The target is the putative Se/S carrier protein-like domain-containing protein from Chloroflexota.

Target sequence: MKEFVLLVYTSSHAIGIEKKLKNLGVPCKLSSIPRNLSSDCGICVRFDEIGLKTVEDLVKTLPFDIQEIVALES

Starting binder sequence: GLSIREFFKKYVKEAKSDKEFLEAIKNADDKEYSNPYVFEKNGYYDLFFVDNGKLYAAVAPSLEEFVKMVEEEPDEYSYDLETVKNI

Structure prediction before any mutation:
């Protein structure tokens, strides 16, 4: 199953997004940044392709910017 | 005891990096009213404190706005510490 990370600019943004996704029933977790990626903060939200549309839709509603959503290589 | 505003004004520590801020969350006690931290990034503040085993955390444009957010919607901005400590 293809996995993704949602990269953020601040730690509390990642924490809040993970909670919102869990409330929407999207399997996800907070994770350290994969070593082949860089971000302005040290954590991200990890989720799989089943949740991608829901994550993309959620991001559009946030009152702040996320950095990007990145597909993880296998 | 102290209001959240008074608590922050008296005891807040400033993180110098996002790494330091995250490590402070991971090392936080689950005691009542502990570990208030702030980290200024990109014109906003990332803030947290711990109270009775809950992490209260948000990004806000000021301490005053953070206090308002937590006091008015405490469930929205509270989290189990275990969620973050397992990163």
């Amino acid at each position: 199953m293809k996995e993704f990370v949602l990269l953020v600019y601040t730690s509390s943004h990642a924490i809040g997004i993970e909670k919102k996704l869990k409330n929407l029933g999207v399997p996800c977790k907070l994770s350290s940044i994969p070593r082949n990626l860089s971000s302005d903060c040290g954590i991200c939200v990890r989720f799989d392709e089943i949740g991608l549309k829901t994550v993309e839709d959620l991001v559009k509603t946030l009152p702040f910017d996320i950095q990007e959503i990145v597909a993880l290589e296998s | 005891g102290l209001s959240i505003r008074e608590f922050f004004k008296k005891y807040v520590k400033e993180a110098k990096s996002d790494k330091e801020f995250l490590e402070a969350i991971k090392n936080a006690d689950d005691k009542e009213y502990s570990n208030p931290y702030v980290f200024e990034k990109n014109g906003y503040y990332d803030l947290f404190f711990v109270d009775n085993g809950k992490l209260y955390a948000a990004v806000a444009p000021s301490l005053e706005e953070f206090v308002k957010m937590v006091e008015e919607e405490p469930d929205e901005y509270s989290y189990d510490l275990e969620t973050v400590k397992n990163i």

All structures and binding outcomes here come from computational prediction, and none has been measured.

## Mutant 1: a loop glutamate

What does E76A do to the starting binder, our first incumbent?

Prediction: The mutant is about as likely to bind, by the model, and the incumbent stays. Binder E76 forms a salt bridge with target K20, whereas alanine has no charge and only grazes target K19. The bridge appears dispensable in this design.

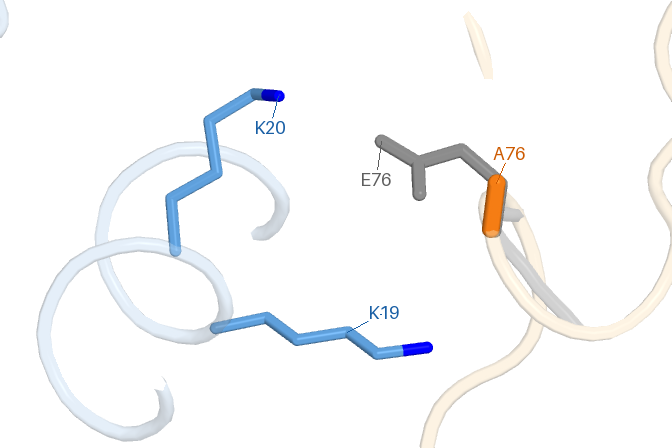
E76A near target K19 and K20, with the old side chain in gray, the new one in orange and target residues in blue. These views use one predicted model apiece and draw its polar contacts as dashes; the text follows the consensus of the predictions, so the two can differ.

## Mutant 2: strand and loops

How does the binder fare with D46E, S78D, Y79R and I87M together?

Prediction: These changes are predicted to impair binding and are dropped. In the incumbent, D46 hydrogen-bonds to target S11 and S12, and the S78 backbone bonds to target K19. Binder Y79 lies against target I15, G16 and K19, while binder I87 meets target L30, S31 and I43. The mutant cannot be placed reliably on the target. Arginine near target K19 might be repelled, but no single change can be blamed.

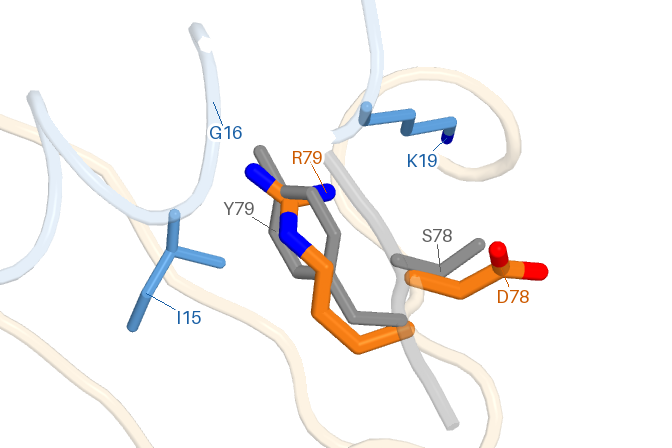
Y79R and S78D overlaid on the incumbent's pose, with target I15, G16 and K19.

## Mutant 3: a ring at 46

What follows from D46F in the binder's second strand?

Prediction: By the model, this mutant is less likely to bind, so D46 stays. The aspartate accepts hydrogen bonds from the backbone of target S11 and S12 and from the S12 side chain. These serines begin a helix, where exposed backbone NH groups suit a negative charge. Phenylalanine cannot accept those bonds, which may be why no dependable binding arrangement emerges.

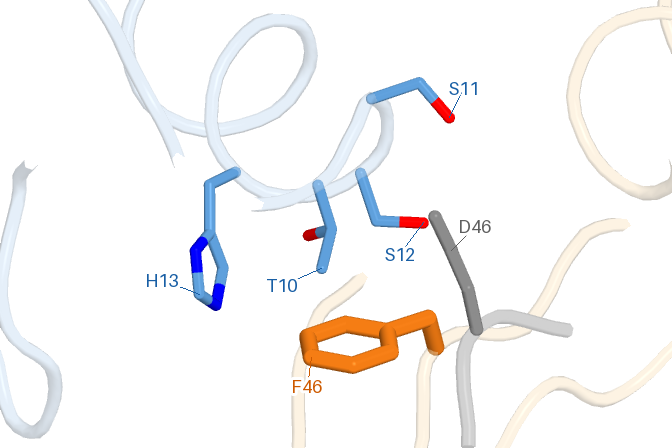
D46F beside target T10, S11, S12 and H13.

## Mutant 4: scattered contacts

What is the effect of combining D18E, K41N, E76L and I87Q?

Prediction: The combination is predicted to impair binding and is set aside. Binder D18 hydrogen-bonds to target S11 and the G42 backbone, and binder K41 reaches the backbone of target Y9 and D40. Altered side-chain lengths could disturb both sets of bonds. The other changes remove the charge facing target K20 and make a hydrophobic contact polar. With the mutant's placement uncertain, these remain possibilities.

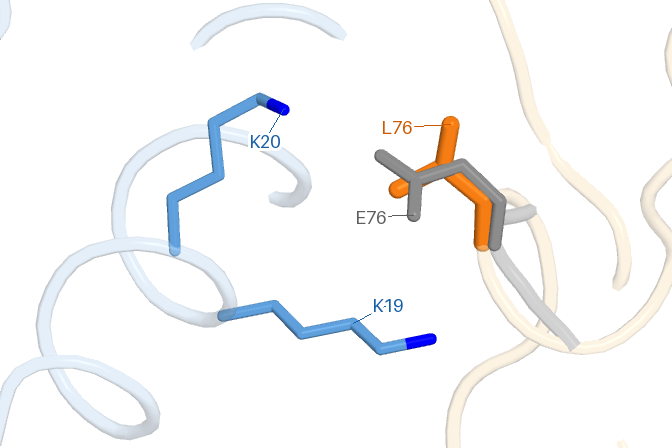
E76L superimposed on the incumbent's pose, near target K19 and K20.

## Mutant 5: aromatics and acids

What happens with L22F, D46Q, D75Y and Y77D?

Prediction: Binding is less likely, by the model, and the incumbent stands. Its L22 rests against target G42 and I43, its D75 backbone bonds to target K19, and its Y77 has no consistent partner. The mutant settles into no clear position. Losing the charge of binder D46 beside the target serines is a plausible cause, though the other changes may contribute.

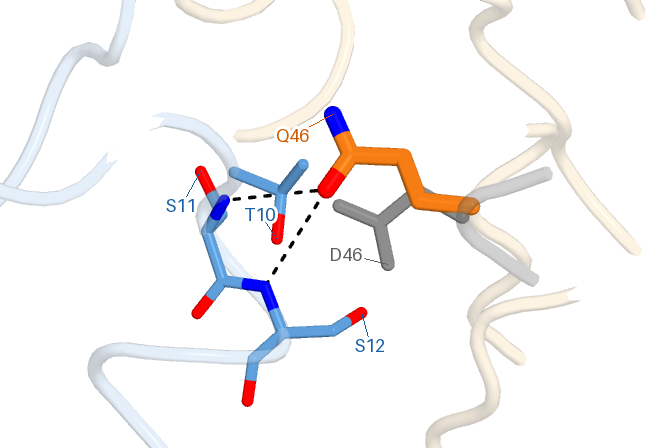
D46Q with target T10, S11 and S12.

## Mutant 6: side-chain sizes

How do D18S, A57Q, A58V and I87Y affect the design?

Prediction: Together they are predicted to impair binding, and none is kept. Binder A57 and A58, in the third strand, only brush target S12. The mutant enlarges both, shortens the binder residue that bonds to target S11, and puts a bulky ring where isoleucine meets target L30 and I43. Its modelled complex is too uncertain to show which change matters.

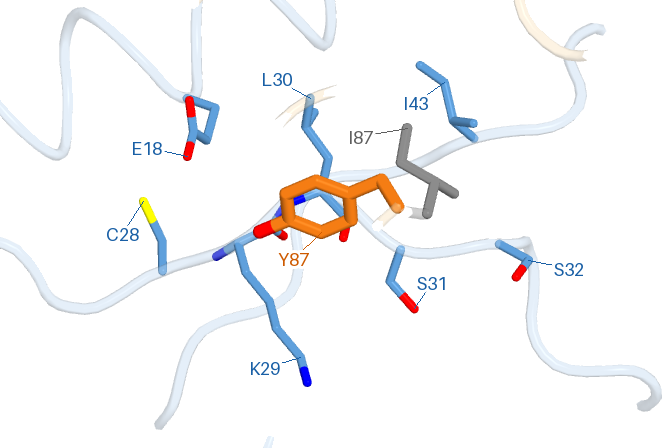
I87Y laid over the incumbent's pose, among target residues including L30, S31 and I43.

## Mutant 7: the chain's end

What does I87M do by itself?

Prediction: It is predicted to leave binding about the same, so I87 stays. Methionine preserves the hydrophobic contacts with target L30 and I43 and gives up the one with S31. A flexible nonpolar side chain seems adequate here, which suggests that I87M alone does not account for mutant 2.

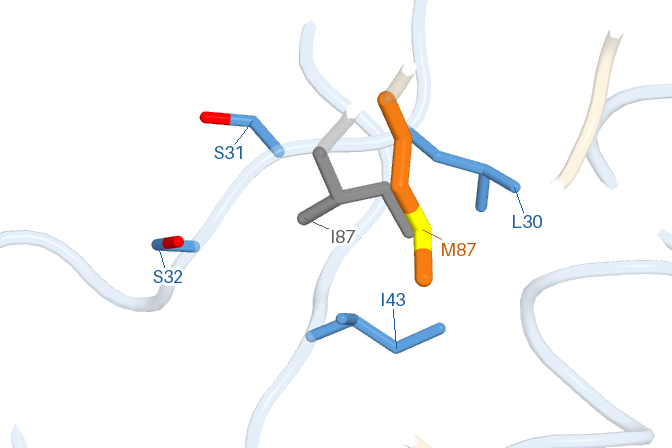
I87M beside target L30, S31, S32 and I43.

## Mutant 8: leucine at 46

How does the binder respond to D46L?

Prediction: The model makes this mutant less likely to bind, and it is discarded. Leucine is closer to aspartate in shape than phenylalanine is, yet it too yields no trustworthy complex. Neither replacement side chain can hydrogen-bond to target S11 and S12, pointing to lost polar chemistry as the shared cause.

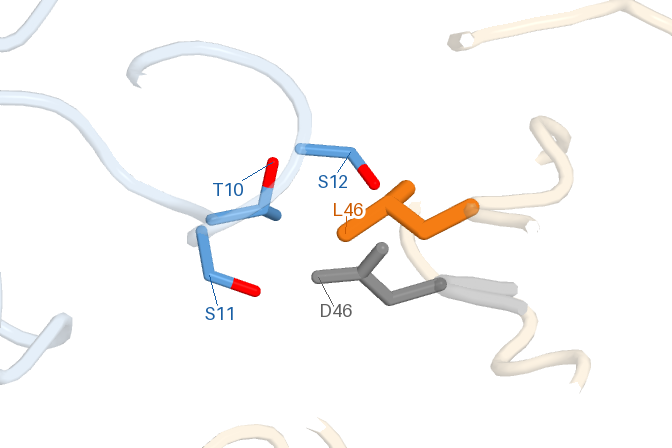
D46L near target T10, S11 and S12.

## Mutant 9: loop and sheet

What comes of V12G, E14K, Y44K and A57I?

Prediction: Binding is about equally likely, by the model, and the incumbent is retained. Binder positions 12 and 14 make no lasting target contact before or after, and K44 just skims target P63. Binder I57 fits against target S12 and I15, going beyond alanine's light touch. Meanwhile, binder F21 loses target S11, and binder D46 loses its bonds to the target backbone. Gains and losses may cancel.

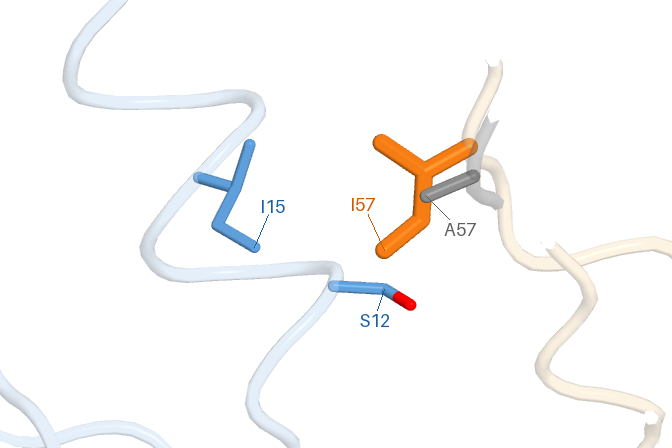
A57I with target S12 and I15.

## Mutant 10: helix, strand and loop

Where do L22I, I25V, D46N and E76S leave the design?

Prediction: This set is predicted to impair binding and is not carried forward. Asparagine keeps the shape of binder D46 but lacks its charge, and so may suit target S11 and S12 less well. However, the mutant also alters side chains near target I43 and I15 and removes the partner of target K20. It has no well-defined placement, and these effects cannot be separated.

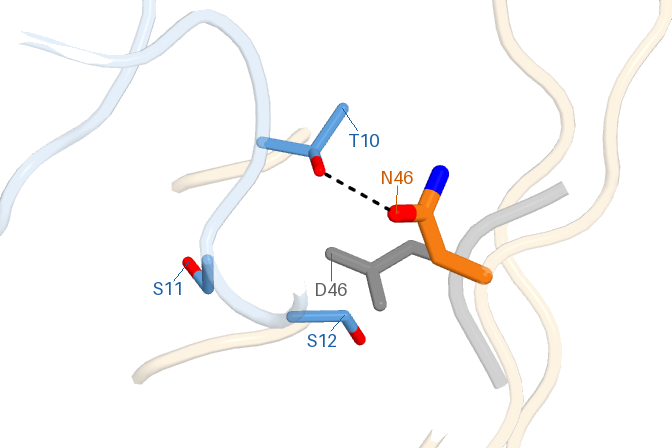
D46N beside target T10, S11 and S12.

## Mutant 11: methionine at 57

What does the single change A57M bring?

Prediction: The mutant is far more likely to bind, by the model, and becomes the incumbent. Where alanine hardly reaches target S12, methionine nestles against both S12 and I15. The binder shifts: its D18 gains contacts with target T10 and S11, including a bond to the S11 backbone, while its F21 leaves target S11 and its L22 leaves target G42 and I43.

Methionine probably fills space that alanine leaves empty. Isoleucine reaches the same target residues in mutant 9 without a net gain, so an unbranched, flexible chain may fit better, although that mutant's other changes cloud the comparison.

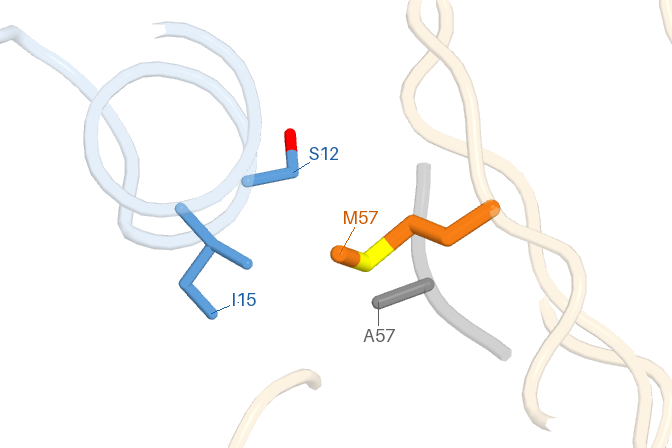
A57M with target S12 and I15.

## Mutant 12: a ring at 18

With M57 in place, what does D18Y do?

Prediction: It is predicted to impair binding severely, so D18 stays. In the incumbent, this helix residue sits against target T10 and S11 and hydrogen-bonds to both the backbone and side chain of S11. Tyrosine is neutral and much larger, and probably cannot reproduce that close polar fit. The model finds no convincing way to seat the mutant.

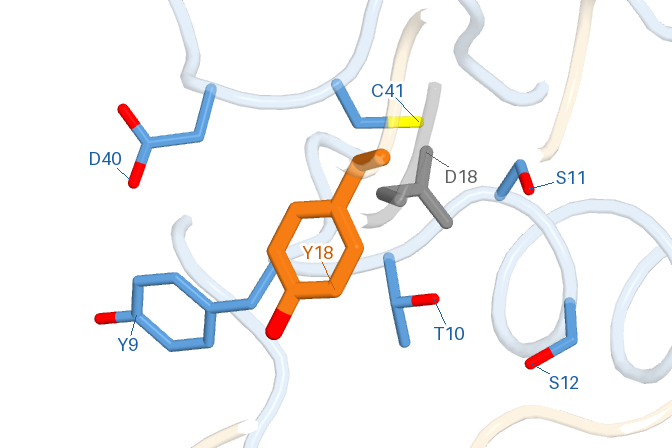
D18Y among target Y9, T10, S11, S12, D40 and C41.

## Mutant 13: a charge at 78

What is the result of S78E in a binder loop?

Prediction: The mutant is less likely to bind, by the model, and is passed over. Serine and glutamate both hydrogen-bond to target K19 through their own backbone, and the added charge forms no salt bridge. The contacts do not explain the decline.

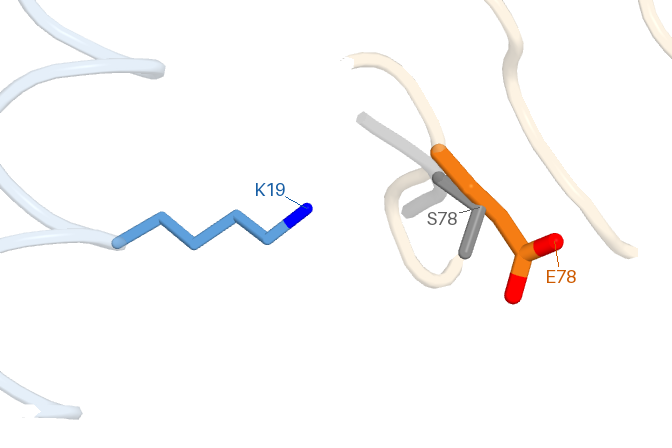
S78E next to target K19.

## Mutant 14: an isomer at 22

How does L22I fare alone?

Prediction: This change is predicted to impair binding, and leucine remains. Both side chains touch target S11, but elsewhere binder K41 no longer rests against target Y9. Isoleucine branches closer to the backbone, which might nudge the binder's second helix and the interface around it.

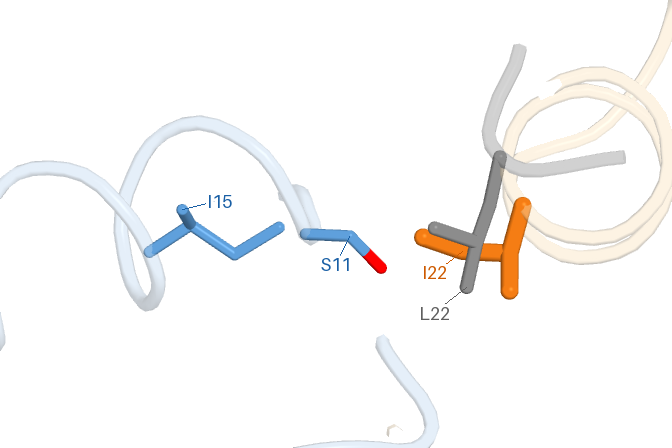
L22I near target S11 and I15.

## Mutant 15: a shorter acid

What does E64D do in the binder's third helix?

Prediction: Binding is predicted to be essentially unchanged, and the incumbent holds. Neither acid makes a persistent target contact, so shortening the side chain while keeping its charge has little apparent bearing on the interface.

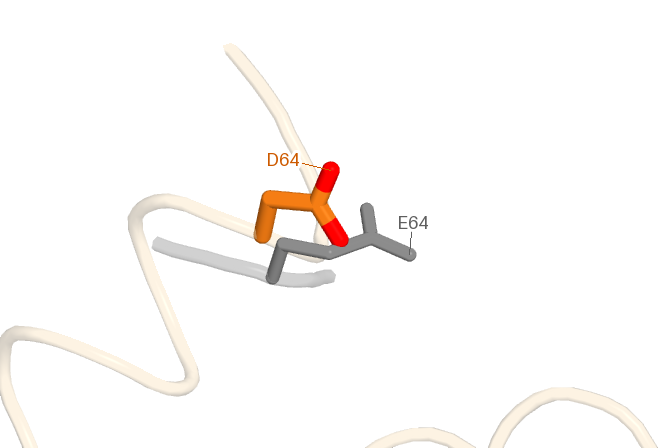
E64D, with no target residue close enough to draw.

## Mutant 16: strands and loops

What happens when Y33G, Y44M, V59T and S78E arrive together?

Prediction: They are predicted to improve binding, and all four join M57 in the new incumbent. Binder V59 contacts target H13 and F64; threonine keeps H13, leaves F64, and both touches and hydrogen-bonds to target T10. Binder M44 gives up tyrosine's contact and backbone bond with target P63. Binder position 33 has no regular partner either way, and E78 retains the backbone bond to target K19.

Threonine offers a hydroxyl in a side chain of valine's size, making the new bond an attractive explanation, but no mutant isolates it. S78E is unfavorable alone, so its presence here does not show that it helps.

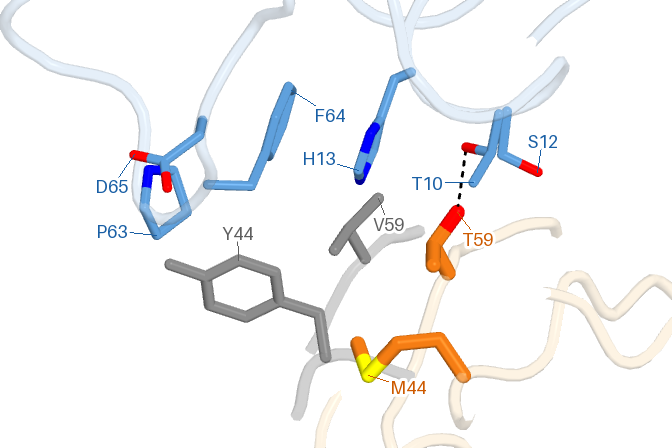
V59T and Y44M with target residues including T10, H13, P63 and F64.

## Mutant 17: methionine at 76

How does this incumbent respond to E76M?

Prediction: By the model, it becomes less likely to bind, so E76 is kept. The salt bridge to target K20 gives way to glancing contacts with K19 and K20. Since alanine removes the same bridge from the starting design at no evident cost, either the bridge matters more in this background or methionine brings a penalty of its own.

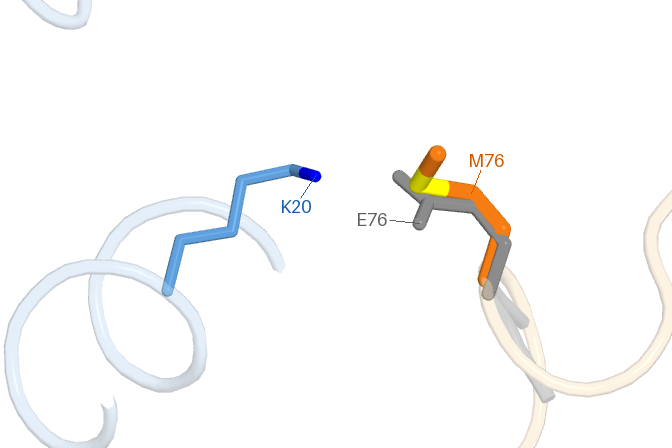
E76M beside target K20.

## What the predictions favor

The best design overall is mutant 16, carrying Y33G, Y44M, A57M, V59T and S78E. By the model, it is far more likely to bind than the starting design, and its interface is predicted with confidence.

Final binder sequence: GLSIREFFKKYVKEAKSDKEFLEAIKNADDKEGSNPYVFEKNGMYDLFFVDNGKLYMATAPSLEEFVKMVEEEPDEYEYDLETVKNI

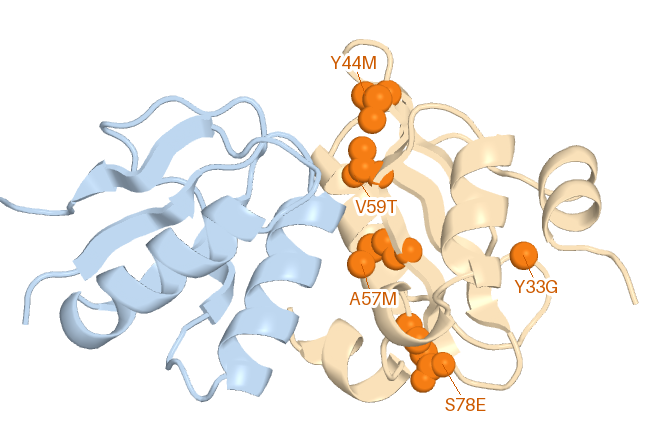
The whole final complex, with the target in pale blue, the binder in pale orange and side chains that differ from the start as orange spheres.

The predictions favor a binder that meets the start of the target's S11–K20 helix with polar groups and covers its side with nonpolar ones. Aspartate at binder position 46 bonds to target S11 and S12, and every mutant replacing it fares worse. Methionine at 57, against target S12 and I15, gives the clearest single gain. Threonine at 59 appears to suit target T10 and H13, though it shares credit with other changes.

Around this core, binder Y79 covers target I15, G16 and K19, and binder L22 meets target I43. Binder I87 contacts target I15 and L30, and methionine is tolerated there in the starting design. Binder K41 bonds to the backbone of target Y9 and D40, the binder backbone at 75 and 78 holds target K19, and binder E76 pairs with target K20.

The predictions argue against hydrophobic residues at binder position 46, isoleucine at 22, methionine at 76 and S78E on its own. They weigh heavily against tyrosine at 18, even though D18 is not among the final design's steady contacts.